# Reading mutations in a minibinder against a Staphylococcus transposase family protein

Target, a Staphylococcus transposase family protein or one domain of it: MCNDISEILGIKVKNLKITQNLGLHVHKNVQALFYEGQLTYHPSACECCGIKNDNHLIIKHGFRKTNVYMGLIFERPAYLKLKKQRFYCKACQRTFTAETPIFNPDVPSQMRSNA

Starting minibinder, 92 residues: SELEERAIDALNEEYSRFMDRVENASPAEMRRHAAEFREEAKRIVERNIRRYRREHGSVPESEARFLRSFAERAAEDGREEVEYQIAEELNQ

The two are predicted to dock like this:
Amino acid sequence: MCNDISEILGIKVKNLKITQNLGLHVHKNVQALFYEGQLTYHPSACECCGIKNDNHLIIKHGFRKTNVYMGLIFERPAYLKLKKQRFYCKACQRTFTAETPIFNPDVPSQMRSNA
Amino acid sequence: SELEERAIDALNEEYSRFMDRVENASPAEMRRHAAEFREEAKRIVERNIRRYRREHGSVPESEARFLRSFAERAAEDGREEVEYQIAEELNQ
Repeated sequence: MCNDISEILGIKVKNLKITQNLGLHVHKNVQALFYEGQLTYHPSACECCGIKNDNHLIIKHGFRKTNVYMGLIFERPAYLKLKKQRFYCKACQRTFTAETPIFNPDVPSQMRSNA
Repeated sequence: SELEERAIDALNEEYSRFMDRVENASPAEMRRHAAEFREEAKRIVERNIRRYRREHGSVPESEARFLRSFAERAAEDGREEVEYQIAEELNQ
């Protein structure tokens, strides 16, 4: 549709949708390009306890925001403000965050699920 | 169930509004927003339970208990997300 930003940028990451171009902003004393995006999927199993996701056992539960460095675009540093979907497992009552190996979205250990 | 789906959707929508409010907020404001979200999450669950009871005559106690626990977990996750963002600001 009119928001086909990921195709314009040539970014094709499974489960990732780039939803908005936020334009140029000063970051760390340089002008950088900023985008918004969402990472979400339907988990096949709980990352904490391993139970299979049958009968809506794993449900959406808030999200985490992080900034992902995307490299240079038009000779400017580019960042993605990424909303990563969080999930709740009814079986173990723990939460986890959507991940993709393409980005370096590591969080500090205190940001893991508090199960 | 219809009660769970409506309440969970409302909680996730409010979580999104809470996260918009913490955008570019100071640490003190972020923590205040997390405390306010905790209270609003409780109100959302109780509102949905009351509505369901009016519409259907009763509410399964197990679903009510689950929703209250789910909302408390969402509030704690909100508090943790605020502390994560505050820590990121310090670690630049």

The site lies mainly on the target's strands, along Ile59 to Lys65 and around Arg86 and Tyr88. It combines accessible backbone and aromatic rings with several positive charges. The binder meets it with helices 1 and 3.

Every verdict on binding here comes from computation, as does every structure; nothing is measured. Each design is built from and compared with the working design, the best so far. Residues belong to the binder unless marked as the target's.

## 1. E80Q

Is E80Q predicted to strengthen, weaken or preserve binding? It weakens it, by this estimate. Neither Glu80 on helix 3 nor its replacement holds a lasting contact with the target, so the contacts do not explain the drop. Losing a negative charge near a positive surface may matter.

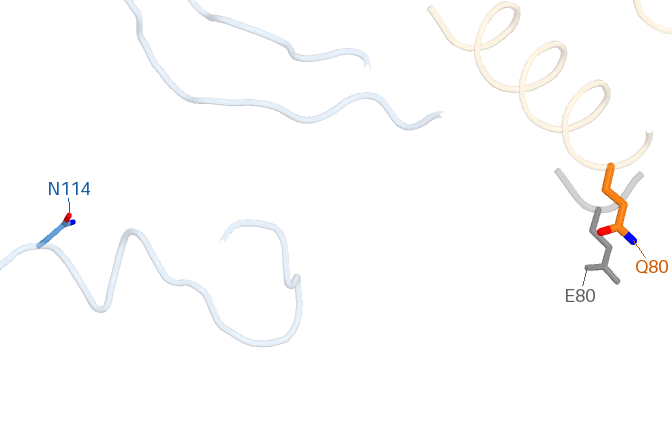
E80Q near target Asn114, with the old side chain gray, the new one orange and the target blue. Each close-up shows one of several predicted models, with close polar atoms joined by dashes; the text counts only contacts that most of the models share.

## 2. Y15R/F66D/E80L

Is Y15R/F66D/E80L a predicted upgrade? No, a large downgrade. On helix 1, Tyr15 rests against target Gly62 and Phe63. Arg15 keeps a hydrogen bond to the target Phe63 backbone but loses the packing there and sits near the like charge of target Arg86. Asp66 gives up Phe66's contact with target Lys90, Leu80 makes no stable contact, and the binder shifts. No single mutation can take the blame.

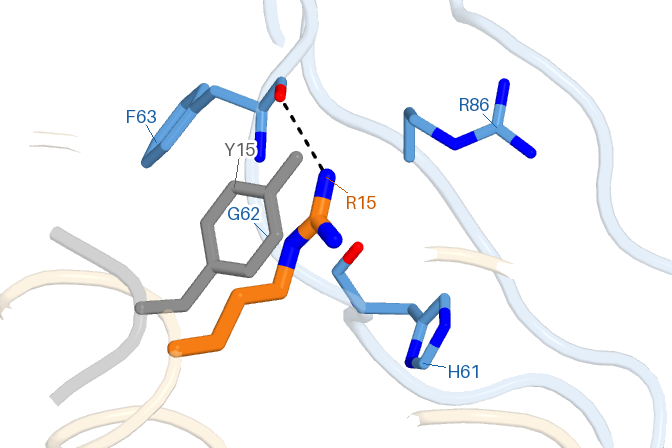
Y15R with target His61, Gly62, Phe63 and Arg86.

## 3. F66H

Will F66H let the modelled binder engage the target more strongly? No, less strongly, the prediction says. Phe66 on helix 3 lies against target Lys90, and His66 loses that contact. The smaller, more polar ring is probably a poorer partner for lysine's hydrocarbon stem.

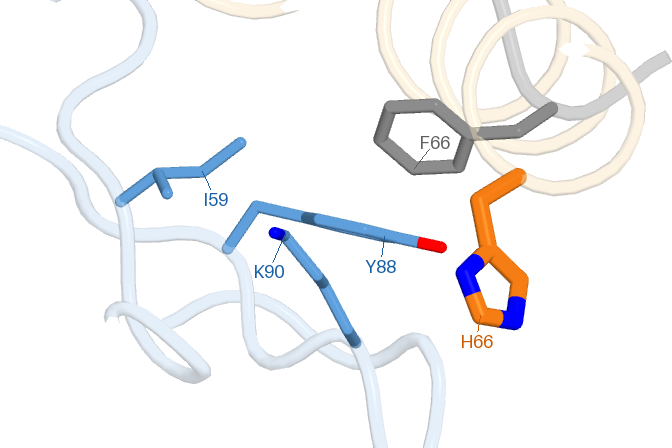
F66H with target Ile59, Tyr88 and Lys90.

## 4. R73S

Should R73S count as a predicted gain-of-binding variant? Yes, it is computed to gain binding. Arg73 on helix 3 touches target His61 and Tyr88 but holds a positive charge near target Arg86. Ser73 still touches target Tyr88, which Phe66 now reaches too. Relief from repulsion and crowding is a plausible reason. R73S joins the working design.

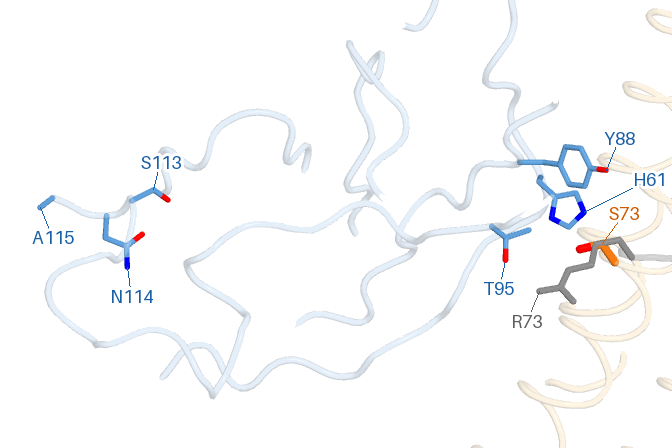
R73S with target residues including His61, Tyr88 and Thr95.

## 5. D77N

How does D77N rate for predicted binding? Beneficial, most likely. Asp77 on helix 3 forms a salt bridge with target Arg86 and a hydrogen bond with target His61. Asn77 instead packs against and hydrogen-bonds to that arginine, and bonds to the histidine's backbone. An amide can donate as well as accept hydrogen bonds, which may outweigh the lost charge pair. D77N is carried forward.

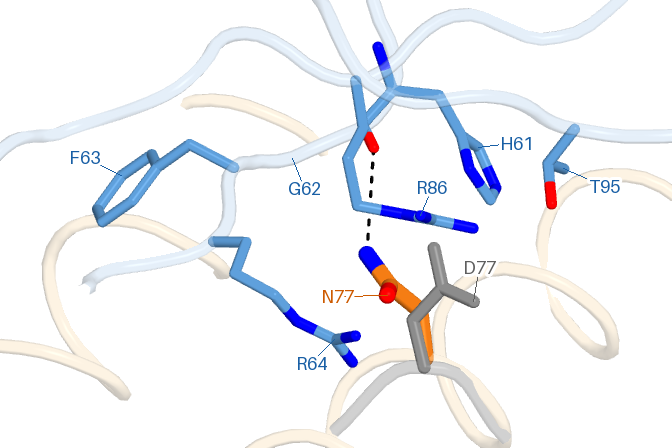
D77N with target residues including His61 and Arg86.

## 6. Y15I

Is Y15I expected to bind better or worse than the working design? Far worse; predicted binding drops sharply. Ile15 still touches target Gly62 but loses both of tyrosine's contacts with target Phe63, the packing and the backbone hydrogen bond. Ser73 and Asn77 also lose bonds to target His61. A short, branched side chain seems unable to cover the strand as a ring does.

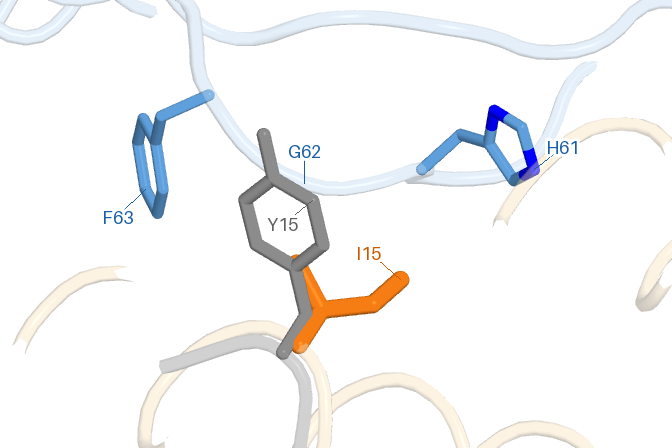
Y15I with target His61, Gly62 and Phe63.

## 7. E23D

Does E23D strengthen, weaken or preserve computed binding? It preserves it, by this estimate. Glu23 sits in a loop and pairs with target Lys65, and the shorter Asp23 keeps that salt bridge. With no gain, the working design retains Glu23.

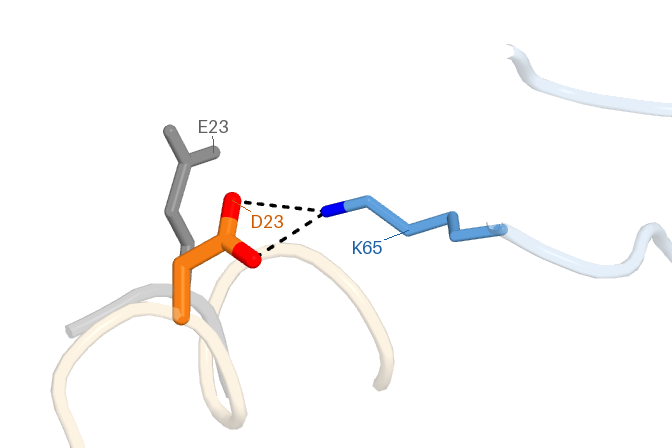
E23D beside target Lys65.

## 8. Y15R/F70R/A74L

Is Y15R/F70R/A74L an upgrade? No, it is predicted to be a severe downgrade. Beforehand, Tyr15 covers target Gly62 and Phe63, Phe70 on helix 3 nestles among target Ile59, His61 and Tyr88, and Ala74 lies against the same histidine. The variant cannot be placed reliably, so its contacts are unknown. Two added positive charges and a bulkier residue at 74 could each contribute.

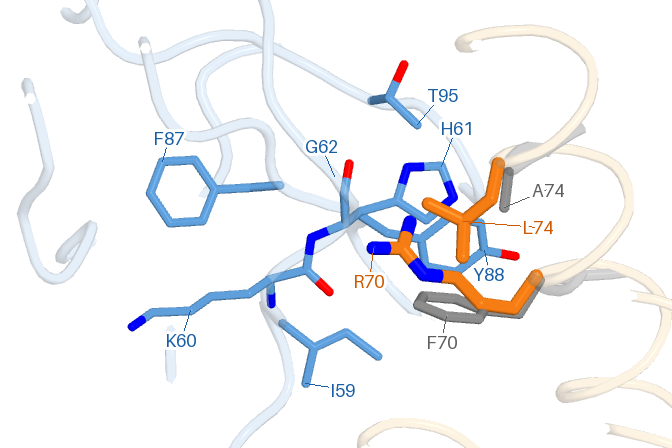
F70R and A74L laid onto the earlier design's pose, with target residues including Ile59, His61 and Tyr88.

## 9. R79E

Is R79E expected to make the binder engage more strongly? No, about as strongly in the model. Position 79 on helix 3 has no persistent target partner as either arginine or glutamate, which probably explains why reversing its charge matters little. Arg79 stays.

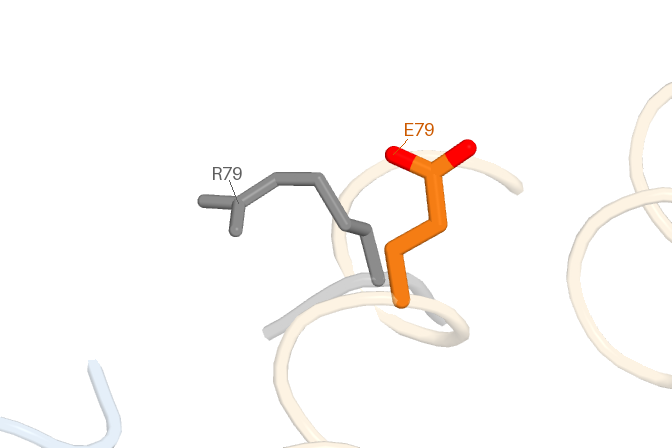
R79E, with no target residue close enough to draw.

## 10. M19D

Is M19D a predicted gain-of-binding variant? No, it is computed to lose binding. Met19 on helix 1 lies across target Phe63 and Lys65. Asp19 trades that packing for salt bridges with target Lys65 and Lys83. Meanwhile Tyr15 lets go of target Phe63, and Asn12 loses its bond to the target Gly62 backbone. The new charge pairs apparently cannot repay these losses.

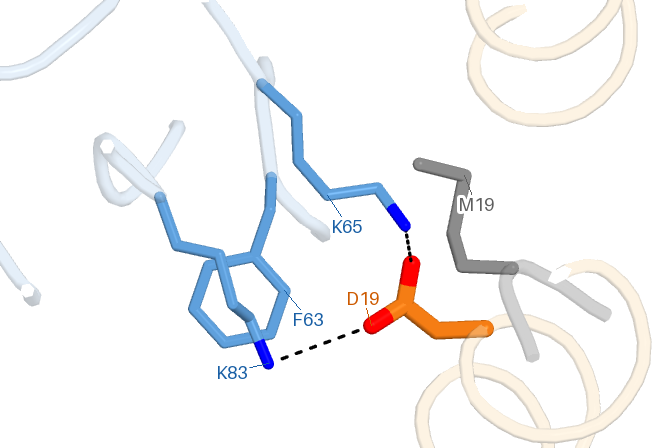
M19D with target Phe63, Lys65 and Lys83.

## 11. F70K

How does F70K rate as a change to modelled binding? Harmful, most likely. Lys70 reaches the same target residues as Phe70 and hydrogen-bonds to target His61. However, Phe66 leaves target Ile59, and the Ala74 backbone loses its bond to target His61. A flexible, charged chain probably fills this largely nonpolar patch less well.

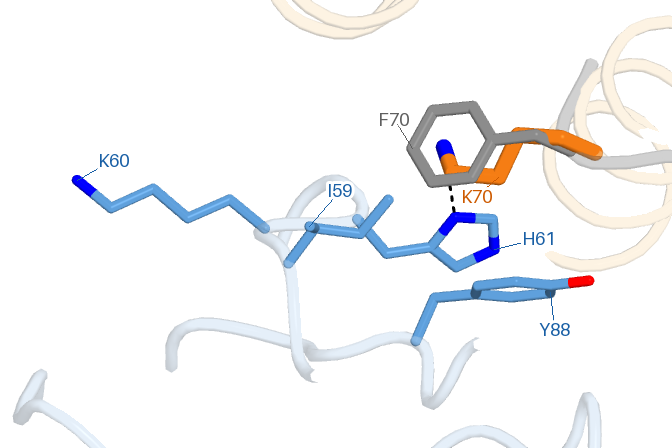
F70K with target Ile59, Lys60, His61 and Tyr88.

## 12. E23G

Is E23G predicted to bind better or worse than the working design? Neither; it is about the same. Gly23 cannot form the loop's salt bridge with target Lys65, which suggests that this pair contributes little. The mutation is not carried forward.

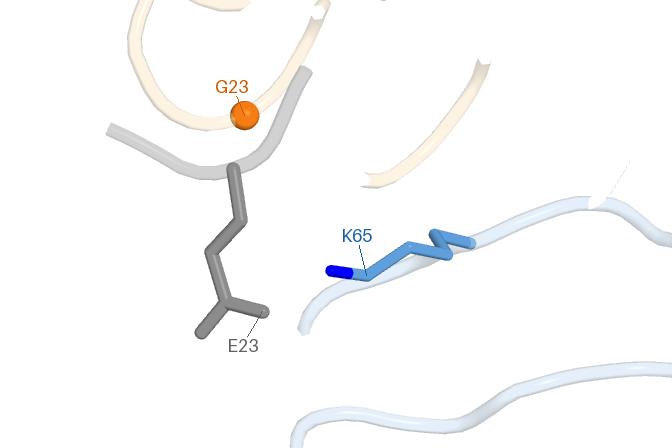
E23G beside target Lys65.

## 13. N12L/F70Y/Q85E

Should we expect N12L/F70Y/Q85E to strengthen, weaken or preserve binding? It weakens it greatly, by this estimate. Asn12 on helix 1 hydrogen-bonds to the backbone of target Lys60 and Gly62, whereas nonpolar Leu12 only grazes them. On helix 3, Glu85 loses Gln85's bond to the target Lys65 backbone. Tyr70 keeps the ring's packing and adds a bond to the target Lys60 backbone. The lost backbone bonds are plausible causes, though no mutation is isolated.

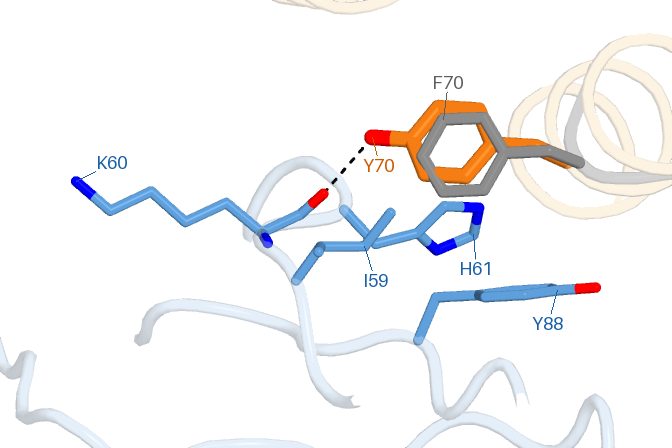
F70Y with target Ile59, Lys60, His61 and Tyr88.

## 14. Y15W/N24G/E88D

Is Y15W/N24G/E88D an upgrade? Yes, a predicted upgrade. Trp15 preserves tyrosine's packing on target Gly62 and Phe63, along with the backbone hydrogen bond. In the loops, position 24 still has no stable partner, while Asp88, replacing an unengaged glutamate, just brushes target Asn67. Leu90 gains packing against target His27 and Asn67, although Ser73 and Asn77 lose bonds to target His61. The larger ring or the newly engaged tail may help, but the credit cannot be divided. All three mutations enter the working design.

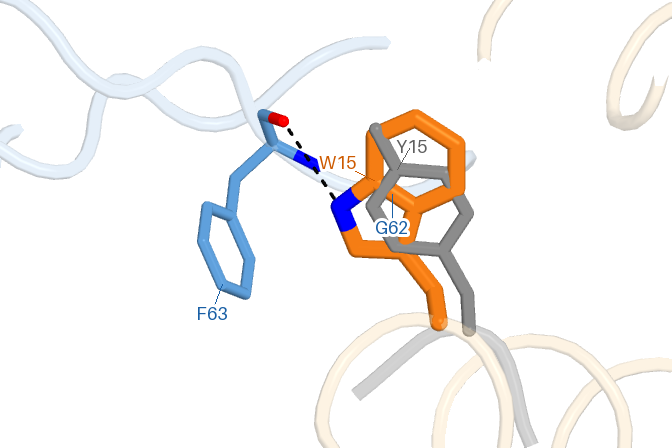
Y15W with target Gly62 and Phe63.

## 15. F70I

Will F70I let the modelled binder engage more strongly? No, about as strongly, by prediction. Ile70 loses Phe70's contact with target Ile59 but stays against target His61 and Tyr88, and Ser73 regains its bond to that histidine. Taken with F70K, this suggests that nonpolar character matters more here than a ring. Phe70 stays.

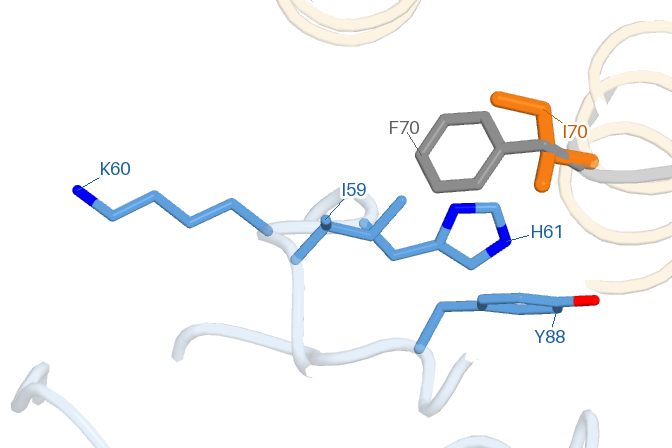
F70I with target Ile59, Lys60, His61 and Tyr88.

## 16. E81F

Should E81F be considered a predicted gain-of-binding variant? No, computed binding falls steeply. Glu81 on helix 3 forms a salt bridge with target Arg64 and a hydrogen bond to the target Lys65 backbone. Phe81 can make neither and leans on target Phe63 and Lys65 instead. Asn12 and Trp15 also lose their bonds to the target backbone, suggesting that the disruption spreads to helix 1. Glu81 is retained.

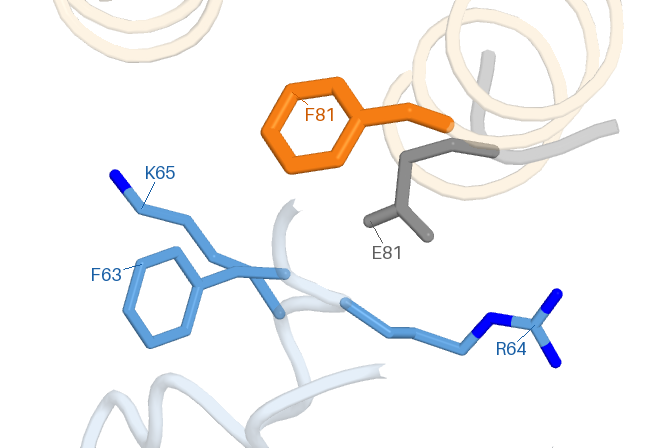
E81F with target Phe63, Arg64 and Lys65.

## What this target wants from a binder

The best design is design 14, which carries Y15W/N24G/R73S/D77N/E88D and is predicted to bind far better than the start.

Its sequence: SELEERAIDALNEEWSRFMDRVEGASPAEMRRHAAEFREEAKRIVERNIRRYRREHGSVPESEARFLRSFAESAAENGREEVEYQIADELNQ

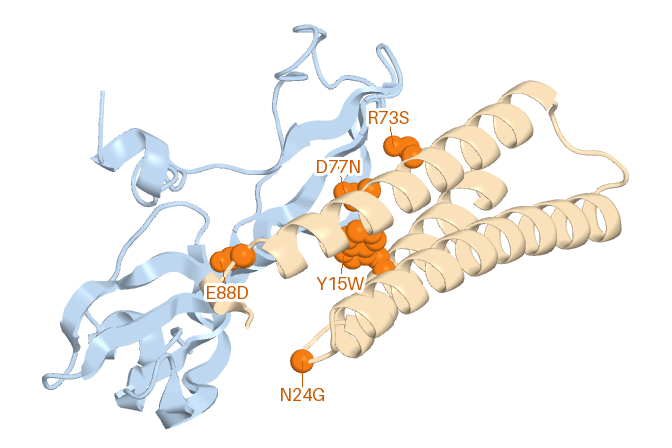
The final complex, with the target pale blue, the binder pale orange and side chains that differ from the start as orange spheres.

On helix 1, the predictions favor a large aromatic residue at 15 and a nonpolar one such as methionine at 19, both against target Phe63. They appear to favor asparagine at 12 for its bonds to the target backbone, although that position is never changed alone.

On helix 3, they favor phenylalanine at 66, phenylalanine or isoleucine at 70, a small neutral residue at 73 and an amide at 77. Glutamate is preferred at 81, facing target Arg64, and over glutamine at 80 for less clear reasons. Positions 23 and 79 tolerate the changes tried.

The predictions argue against positive charge near target Arg86, charged residues in place of the packing at 19 or 70, and giving up the ring at 15 or the acid at 81.